# Nanobody substitutions and predicted binding to a Streptomyces KTSC domain protein

The target was a KTSC domain-containing protein from Streptomyces.

Target sequence: MAAVSSVDQATPDTSAAGGVLLHEQVRSSNVRSVGYSPEERVLEVAFHSGGVYRYDNVPADVHRALMRAPSKGGFLARSVKGRYSYRQVSG

Starting nanobody, numbered sequentially along the chain: EVQLVESGGGLVQAGGSLRLSCAASGFTVSSYLMGWYRQAPGKQRVVVASIHSDGSTHYPDSVKGRFTISRDNAKNTVYLQMNSLKPEDTAVYYCAKDDPSNTFRFHWGQGTQVTVSS

Backbone model:
């Protein structure tokens, strides 16, 4: 029986600024991986070019749509850019 | 060369209105995603309005119904009408032009101060 680590536990401190989100790798020419926190409503995107960007106040519906989009870069440009404030957190 | 010059900021009482202008040169405002962002001291720069080339607009809940982005293509100018202003709207307001060569970057103006007193 394999133990399911961390996914079943509530993190007591979710207030840490700049904390690391778990990322899922994606198949995209531009995007390497995507992380999302539904509790903080934070979307984080790592690019093959090396930059990592964090978007604030992103609804879960937008995260789901990004993950289903045939072009992750296109979705970001059309549906995320200019709608949600962001910062570069690594890069 | 892309230039964005913001104007129209100032001191206003809570409940008041201001209209910000962003005069653009070196490109046509109607061809790009344009936006207004604000930054209060010690805070990150956050979007308050955007207008896409097709004319569609977006606002965060904090300003929806109070702020309106518009453009005058003949004057190559983007506006932000701010109504029902609150002290928490106090910030430097920046005009932003999309940089389509980079998924994240904008070209920014120098900003205009808006101060809302109670």
């Amino acid at each position: 029986m394999a133990a399911v680590s961390s996914v079943d536990q509530a993190t007591p401190d979710t207030s840490a600024a700049g904390g690391v989100l778990l990322h899922e790798q994606v198949r995209s020419s531009n995007v390497r991986s995507v992380g999302y926190s539904p509790e903080e409503r934070v979307l984080e995107v790592a690019f093959h070019s090396g930059g990592v960007y964090r978007y604030d106040n992103v609804p879960a519906d937008v995260h789901r749509a990004l993950m289903r989009a045939p072009s992750k870069g296109g979705f970001l440009a059309r549906s995320v850019k200019g709608r949600y404030s962001y910062r570069q957190v690594s890069g | 060369e892309v230039q964005l010059v913001e104007s129209g900021g100032g001191l206003v009482q809570a409940g008041g209105s201001l209209r910000l202008s962003c005069a653009a040169s070196g490109f046509t405002v109607s061809s790009y995603l344009m936006g207004w962002y604000r930054q209060a001291p010690g805070k990150q720069r956050v979007v308050v309005a955007s207008i896409h080339s097709d004319g569609s607009t977006h606002y965060p809940d904090s300003v929806k119904g109070r702020f309106t982005i518009s453009r005058d293509n003949a004057k190559n100018t983007v506006y932000l009408q701010m109504n029902s202003l609150k002290p928490e709207d106090t910030a430097v307001y920046y005009c932003a032009k999309d940089d389509p060569s980079n998924t994240f970057r904008f070209h920014w103006g120098q900003g205009t101060q808006v101060t809302v007193s109670s």

All structures and binding effects here were predicted by a model, and experiments might show otherwise.

## H58→R

The first variant replaced H58, in the binder's CDR2, with a longer, positively charged arginine. The starting design could not be placed reliably on the target, so the histidine had no assignable contacts. Predicted affinity was lower. The variant's placement was also uncertain, leaving the loss unexplained.

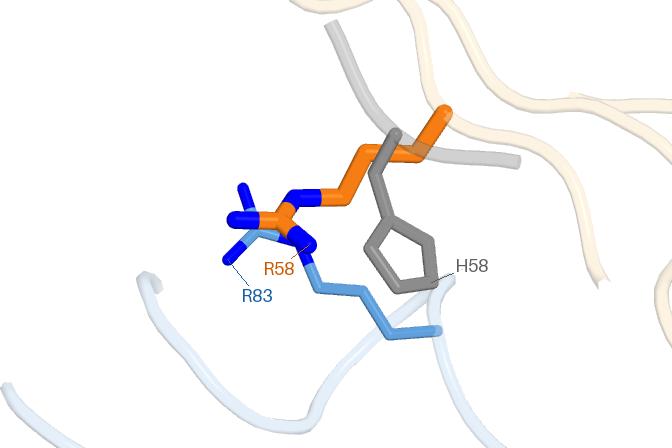
H58→R near target R83, with the old side chain in gray, the new one in orange and the target residue in blue. Each close-up shows one of several predicted models, with close polar atoms joined by dashes; the text follows the consensus of the predictions, so the two can differ.

## H58→Q + F104→L

Again in the starting design, H58 became a neutral glutamine and F104 in CDR3 a smaller, aliphatic leucine. Neither original residue had known partners. The pair produced a predicted loss. No dependable binding mode emerged, and the two effects could not be separated.

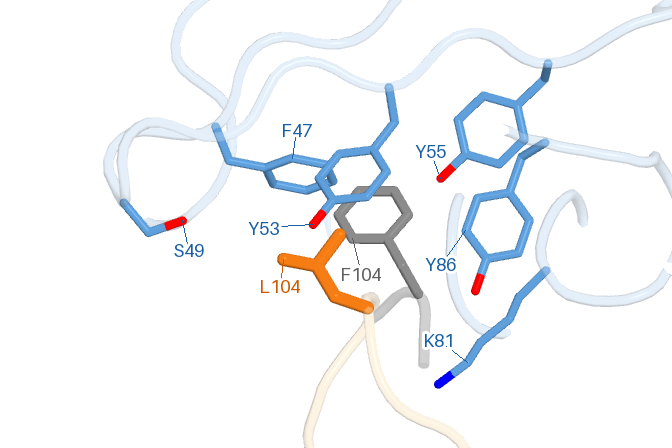
F104→L with target F47, S49, Y53, Y55, K81 and Y86.

## H58→D

A short, negatively charged aspartate took the place of binder H58, whose contacts were undefined. This substitution was predicted to be damaging. The modelled complex was too uncertain to suggest why.

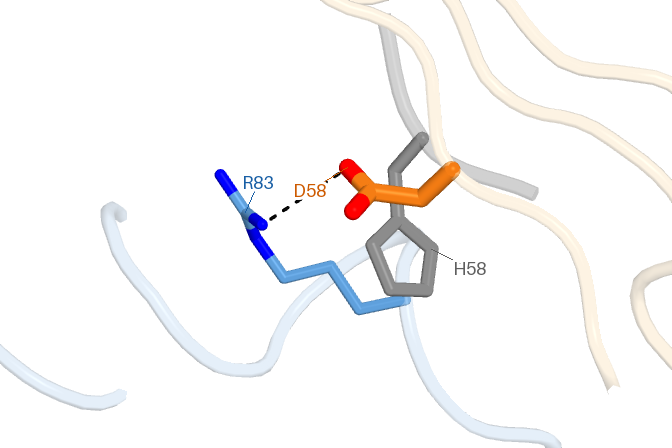
H58→D beside target R83.

## F106→Q

Binder F106, a CDR3 residue with no established contacts, was changed to a flexible, polar glutamine. Predicted affinity fell below that of the starting design. Removing the aromatic ring may have mattered, but there was no reliable interface against which to check this.

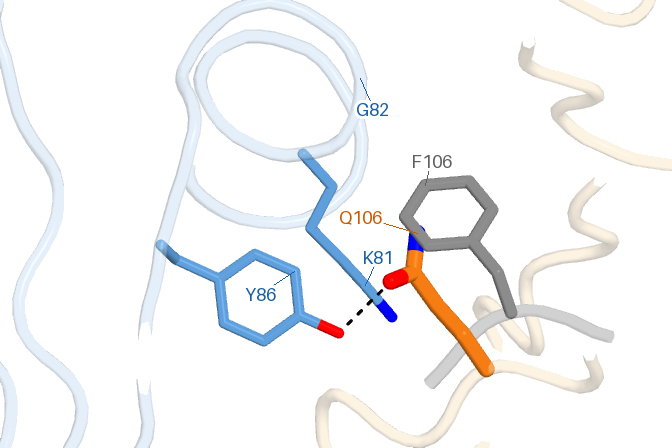
F106→Q with target K81, G82 and Y86.

## F106→Y

Tyrosine at the same position kept the ring of F106 and added a hydroxyl. The result was a predicted loss. The binder's position stayed unresolved, and keeping an aromatic ring was evidently not enough to match phenylalanine.

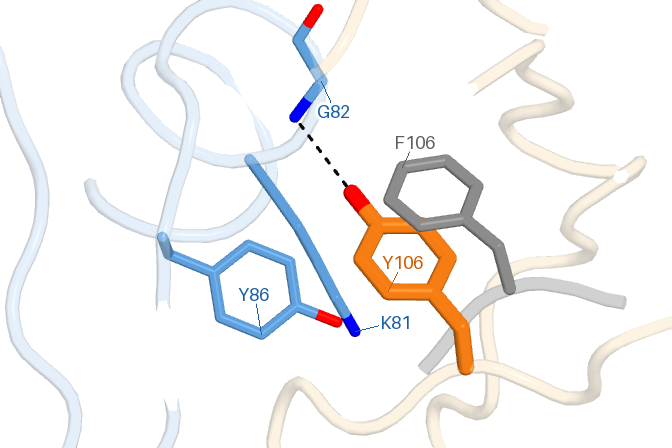
F106→Y near target K81, G82 and Y86.

## F106→S

Serine replaced binder F106, trading the ring for a small polar group. Predicted affinity was again lower than that of the starting design. No trustworthy contacts were available to explain the drop.

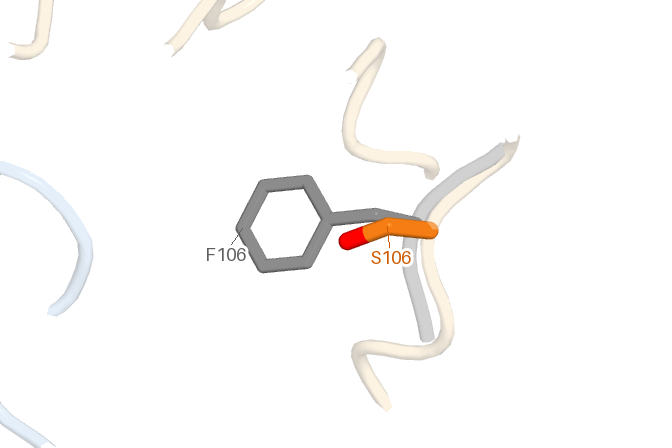
F106→S, with the old binder laid onto the new pose and no target residue close enough to draw.

## H58→E

Binder H58, still without assigned partners, became glutamate, an acid one carbon longer than aspartate. The change was predicted to be damaging, and the starting design remained the best design so far. The binding mode was again unclear. Because arginine and both acids had each fared worse than histidine, a simple charge preference seemed unlikely.

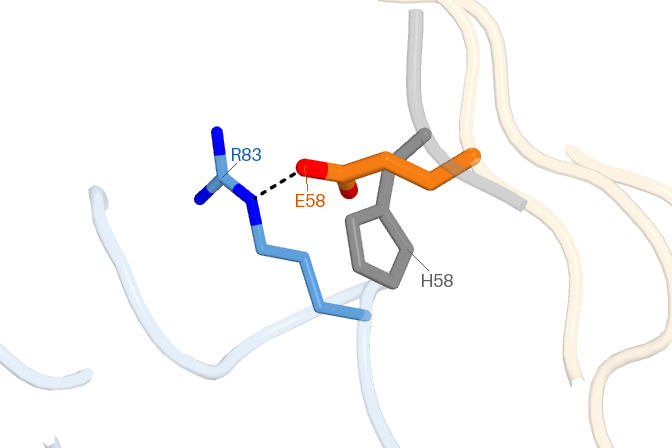
H58→E beside target R83.

## T103→L + F106→W

Two CDR3 residues with undefined contacts were enlarged together: polar T103 to hydrophobic leucine, and F106 to tryptophan. Predicted affinity was much higher, and this variant became the best design so far.

The nanobody now took up a well-defined position. Its L103 lay against target F47 and the helix residues L76 and A77, while its W106 rested on target loop residues K81 and G82. Leucine plausibly suited that nonpolar patch, and the broad indole could cover the lysine's hydrocarbon stem and the neighboring glycine. Neither substitution was tested alone, so the gain belonged to the pair.

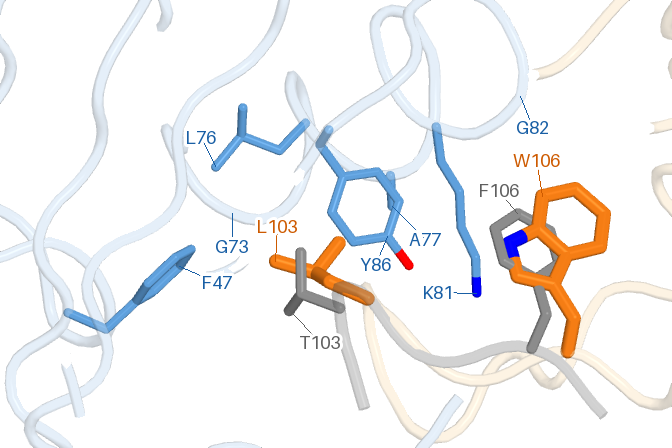
T103→L + F106→W with target F47, G73, L76, A77, K81, G82 and Y86.

## L33→Q

With L103 and W106 carried forward, glutamine replaced L33, a CDR1 residue that touched target K81. A large predicted loss followed, and the binder no longer had a reliable placement. Leucine may have provided a nonpolar surface beside the lysine's stem that an amide could not supply.

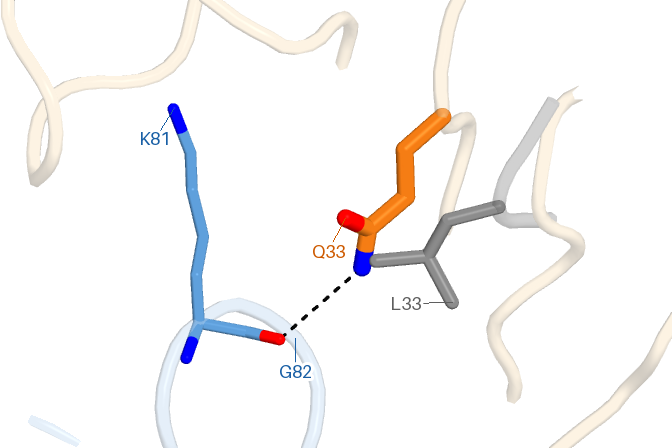
L33→Q near target K81 and G82.

## D98→Y + F104→V

This variant placed tyrosine at position 98 and valine at position 104 of CDR3. In the best design so far, D98 lay against target K81 and formed a salt bridge with it, and F104 contacted target F47, Y53 and Y86. The combination was predicted to be severely damaging.

No dependable interface remained. Exchanging the charged partner of K81 for a bulky neutral ring was a plausible cause, although this variant alone could not distinguish between the substitutions.

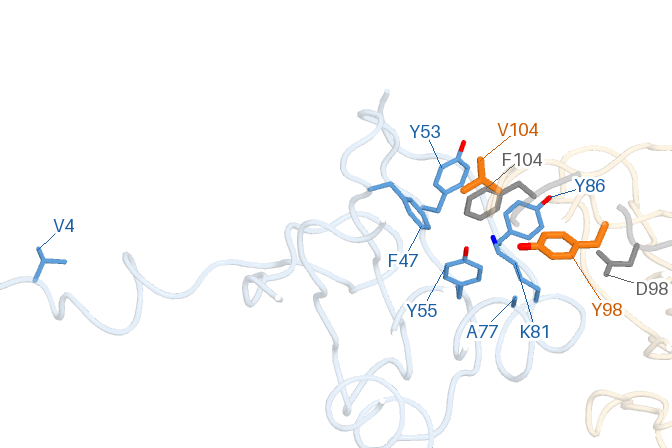
D98→Y + F104→V with target V4, F47, Y53, Y55, A77, K81 and Y86.

## F104→V

Valine was next introduced alone, shortening the binder side chain that faced target F47, Y53 and Y86. Predicted affinity was higher, making this the best design so far.

V104 kept those aromatic partners and added a backbone hydrogen bond to target Y86. Elsewhere, binder V47 gained contact with target S85, and binder H52 met target R78 and hydrogen-bonded to its backbone, while binder L103 lost touch with target L76. The compact, β-branched valine may have let the CDR3 backbone settle closer to the target strand. The result also implicated D98→Y in the preceding loss.

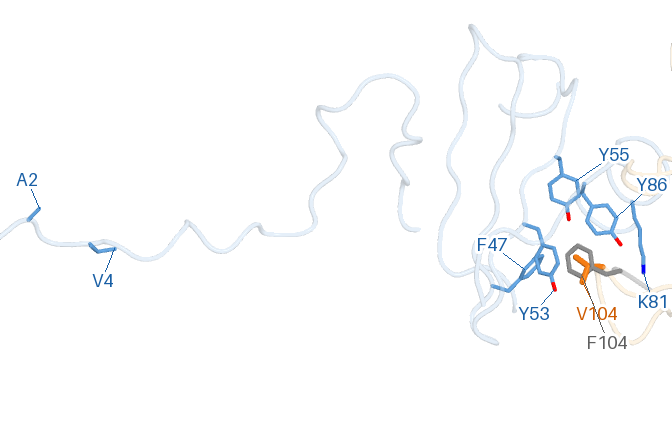
F104→V with target A2, V4, F47, Y53, Y55, K81 and Y86.

## L103→W

In the design now carrying V104, binder L103 contacted target N30, F47, G73 and A77. Replacing it with tryptophan made predicted affinity much lower.

W103 reached the same residues, and binder V47 lost its contact with target S85. These small differences did not account for the size of the loss, though the large, rigid ring may have fitted poorly between the target's helix and F47.

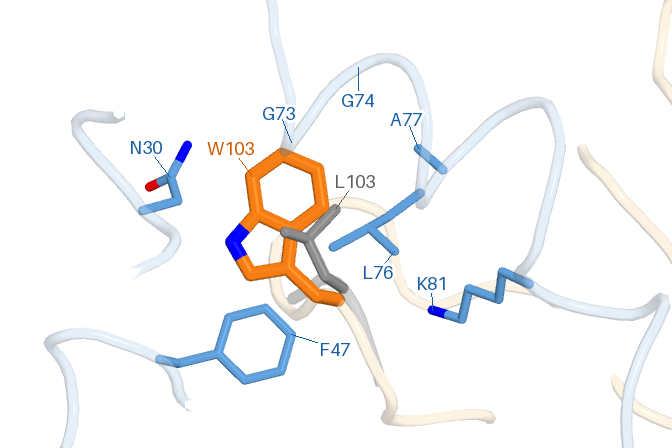
L103→W with target N30, F47, G73, G74, L76, A77 and K81.

## H52→L

Leucine replaced CDR2 residue H52, which lay against target R78 and hydrogen-bonded to its backbone. The substitution was predicted to be tolerated, with essentially no change, and was not carried forward. L52 only grazed R78 and lacked the hydrogen bond, suggesting that the histidine's interactions contributed little overall.

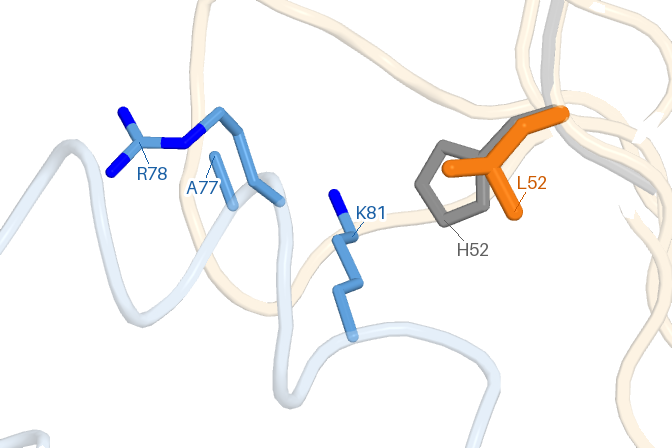
H52→L near target A77, R78 and K81.

## H52→F

The same histidine, with its contacts to target R78, was changed to phenylalanine. This was predicted to be advantageous, and the variant became the best design so far.

F52 rested against target R83 instead, and binder W106 gained a hydrogen bond to target Y86. Packing was lost between binder L33, V47 and S50 and target K81, Y84 and G82, respectively. A phenyl ring can lie favorably along an arginine side chain, which might explain why phenylalanine helped where leucine had not. The adjustment around W106 may also have contributed.

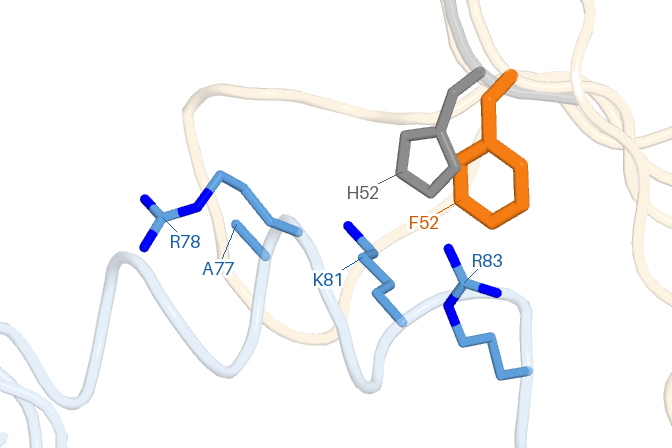
H52→F with target A77, R78, K81 and R83.

## F52→G

Glycine removed the side chain of the newly adopted F52, which touched target R83. Predicted affinity was lower.

G52 made no persistent contact with the target, and the hydrogen bond from binder W106 to target Y86 disappeared. Binder L33, V47 and S50 regained their earlier packing, but this apparently did not make up for the missing ring. Glycine may also have loosened CDR2.

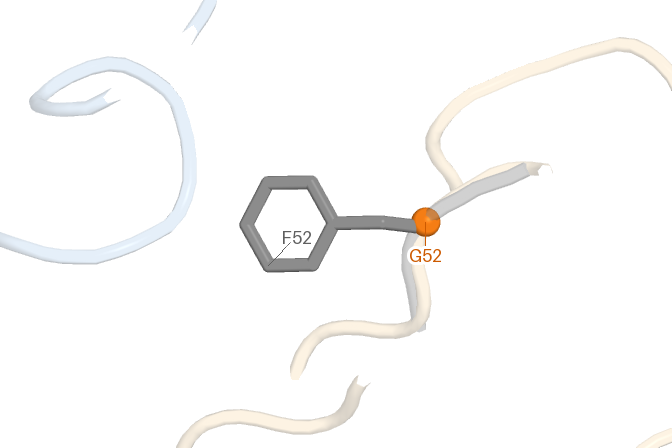
F52→G, with the old binder superimposed on the new pose and no target residue near enough to show.

## F52→Q + L103→E

Two hydrophobic binder residues were made polar. F52, against target R83, became glutamine, and L103, against target N30, F47, G73 and A77, became glutamate. Together they gave a predicted loss.

Q52 hydrogen-bonded to the backbone of target R78. E103 hydrogen-bonded to target N30 and still touched F47, but no longer G73 or A77. Binder L33, V47 and S50 recovered their packing, while W106 lost its bond to target Y86. The new polar bonds probably failed to repay the lost nonpolar contact, though neither substitution could be blamed individually.

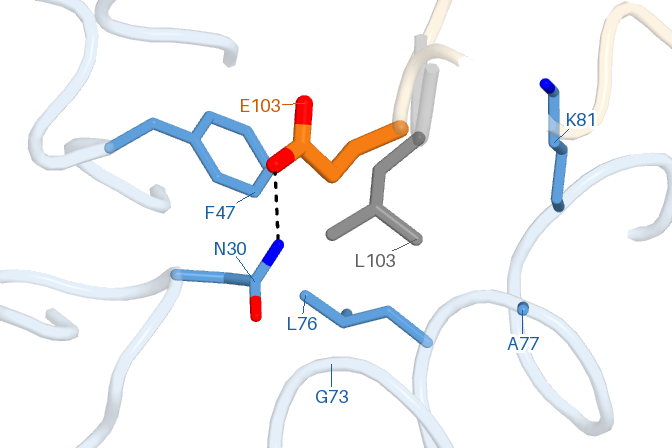
L103→E with target N30, F47, G73, L76, A77 and K81.

## L103→Y

With F52 in place, tyrosine was substituted for binder L103 at the patch formed by target N30, F47, G73 and A77. Predicted affinity was lower than that of the best design so far.

Y103 kept these contacts and added a hydrogen bond to N30. Binder L33 regained target K81, and binder W106 touched target Y86 but no longer hydrogen-bonded to it. Taken with the tryptophan result, this suggested that large aromatic rings at position 103 disturbed the surrounding fit.

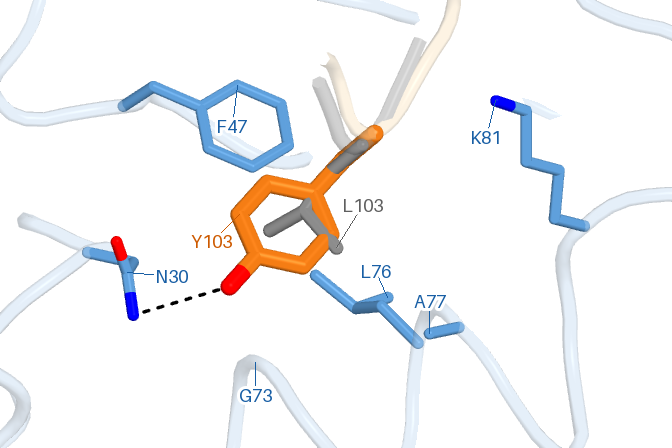
L103→Y with target N30, F47, G73, L76, A77 and K81.

## H52→F + T103→L + F104→V + F106→W

The best design overall carried these four substitutions. Its predicted affinity was much higher than that of the starting design, and its interface was modelled with confidence.

Final sequence: EVQLVESGGGLVQAGGSLRLSCAASGFTVSSYLMGWYRQAPGKQRVVVASIFSDGSTHYPDSVKGRFTISRDNAKNTVYLQMNSLKPEDTAVYYCAKDDPSNLVRWHWGQGTQVTVSS

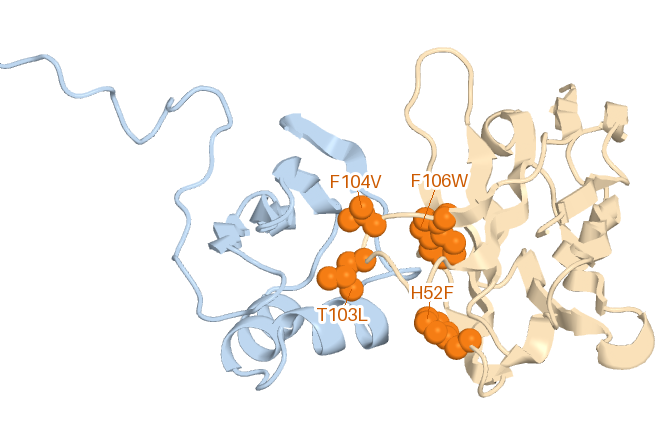
The whole final complex, with the target in pale blue, the binder in pale orange and side chains that differ from the start as orange spheres.

In the modelled complex, CDR3 gathered around target K81. Binder D98 supplied the salt bridge, D99, N102 and R105 made backbone hydrogen bonds to the lysine, and W106 lay against it. In CDR2, F52 and H58 both contacted target R83, and S50 hydrogen-bonded to the backbone of target G82. The framework extended the interface, with Q44 bonding to target D56 and R87, and V46 and V47 engaging target S85.

The predictions favored a binder that met target K81 with an acid at position 98 and kept leucine nearby at 33. They favored modest aliphatic side chains on the adjacent hydrophobic surface, leucine at 103 and valine at 104, along with tryptophan at 106, which was tested only after or together with T103→L. Beside target R83, they preferred phenylalanine at 52 and the original histidine at 58. They disfavored large aromatics at 103, charged replacements at 58, glutamine at 33, glycine at 52 and, by inference, tyrosine at 98. Glutamine, serine and tyrosine at 106 were also unfavorable in the starting design.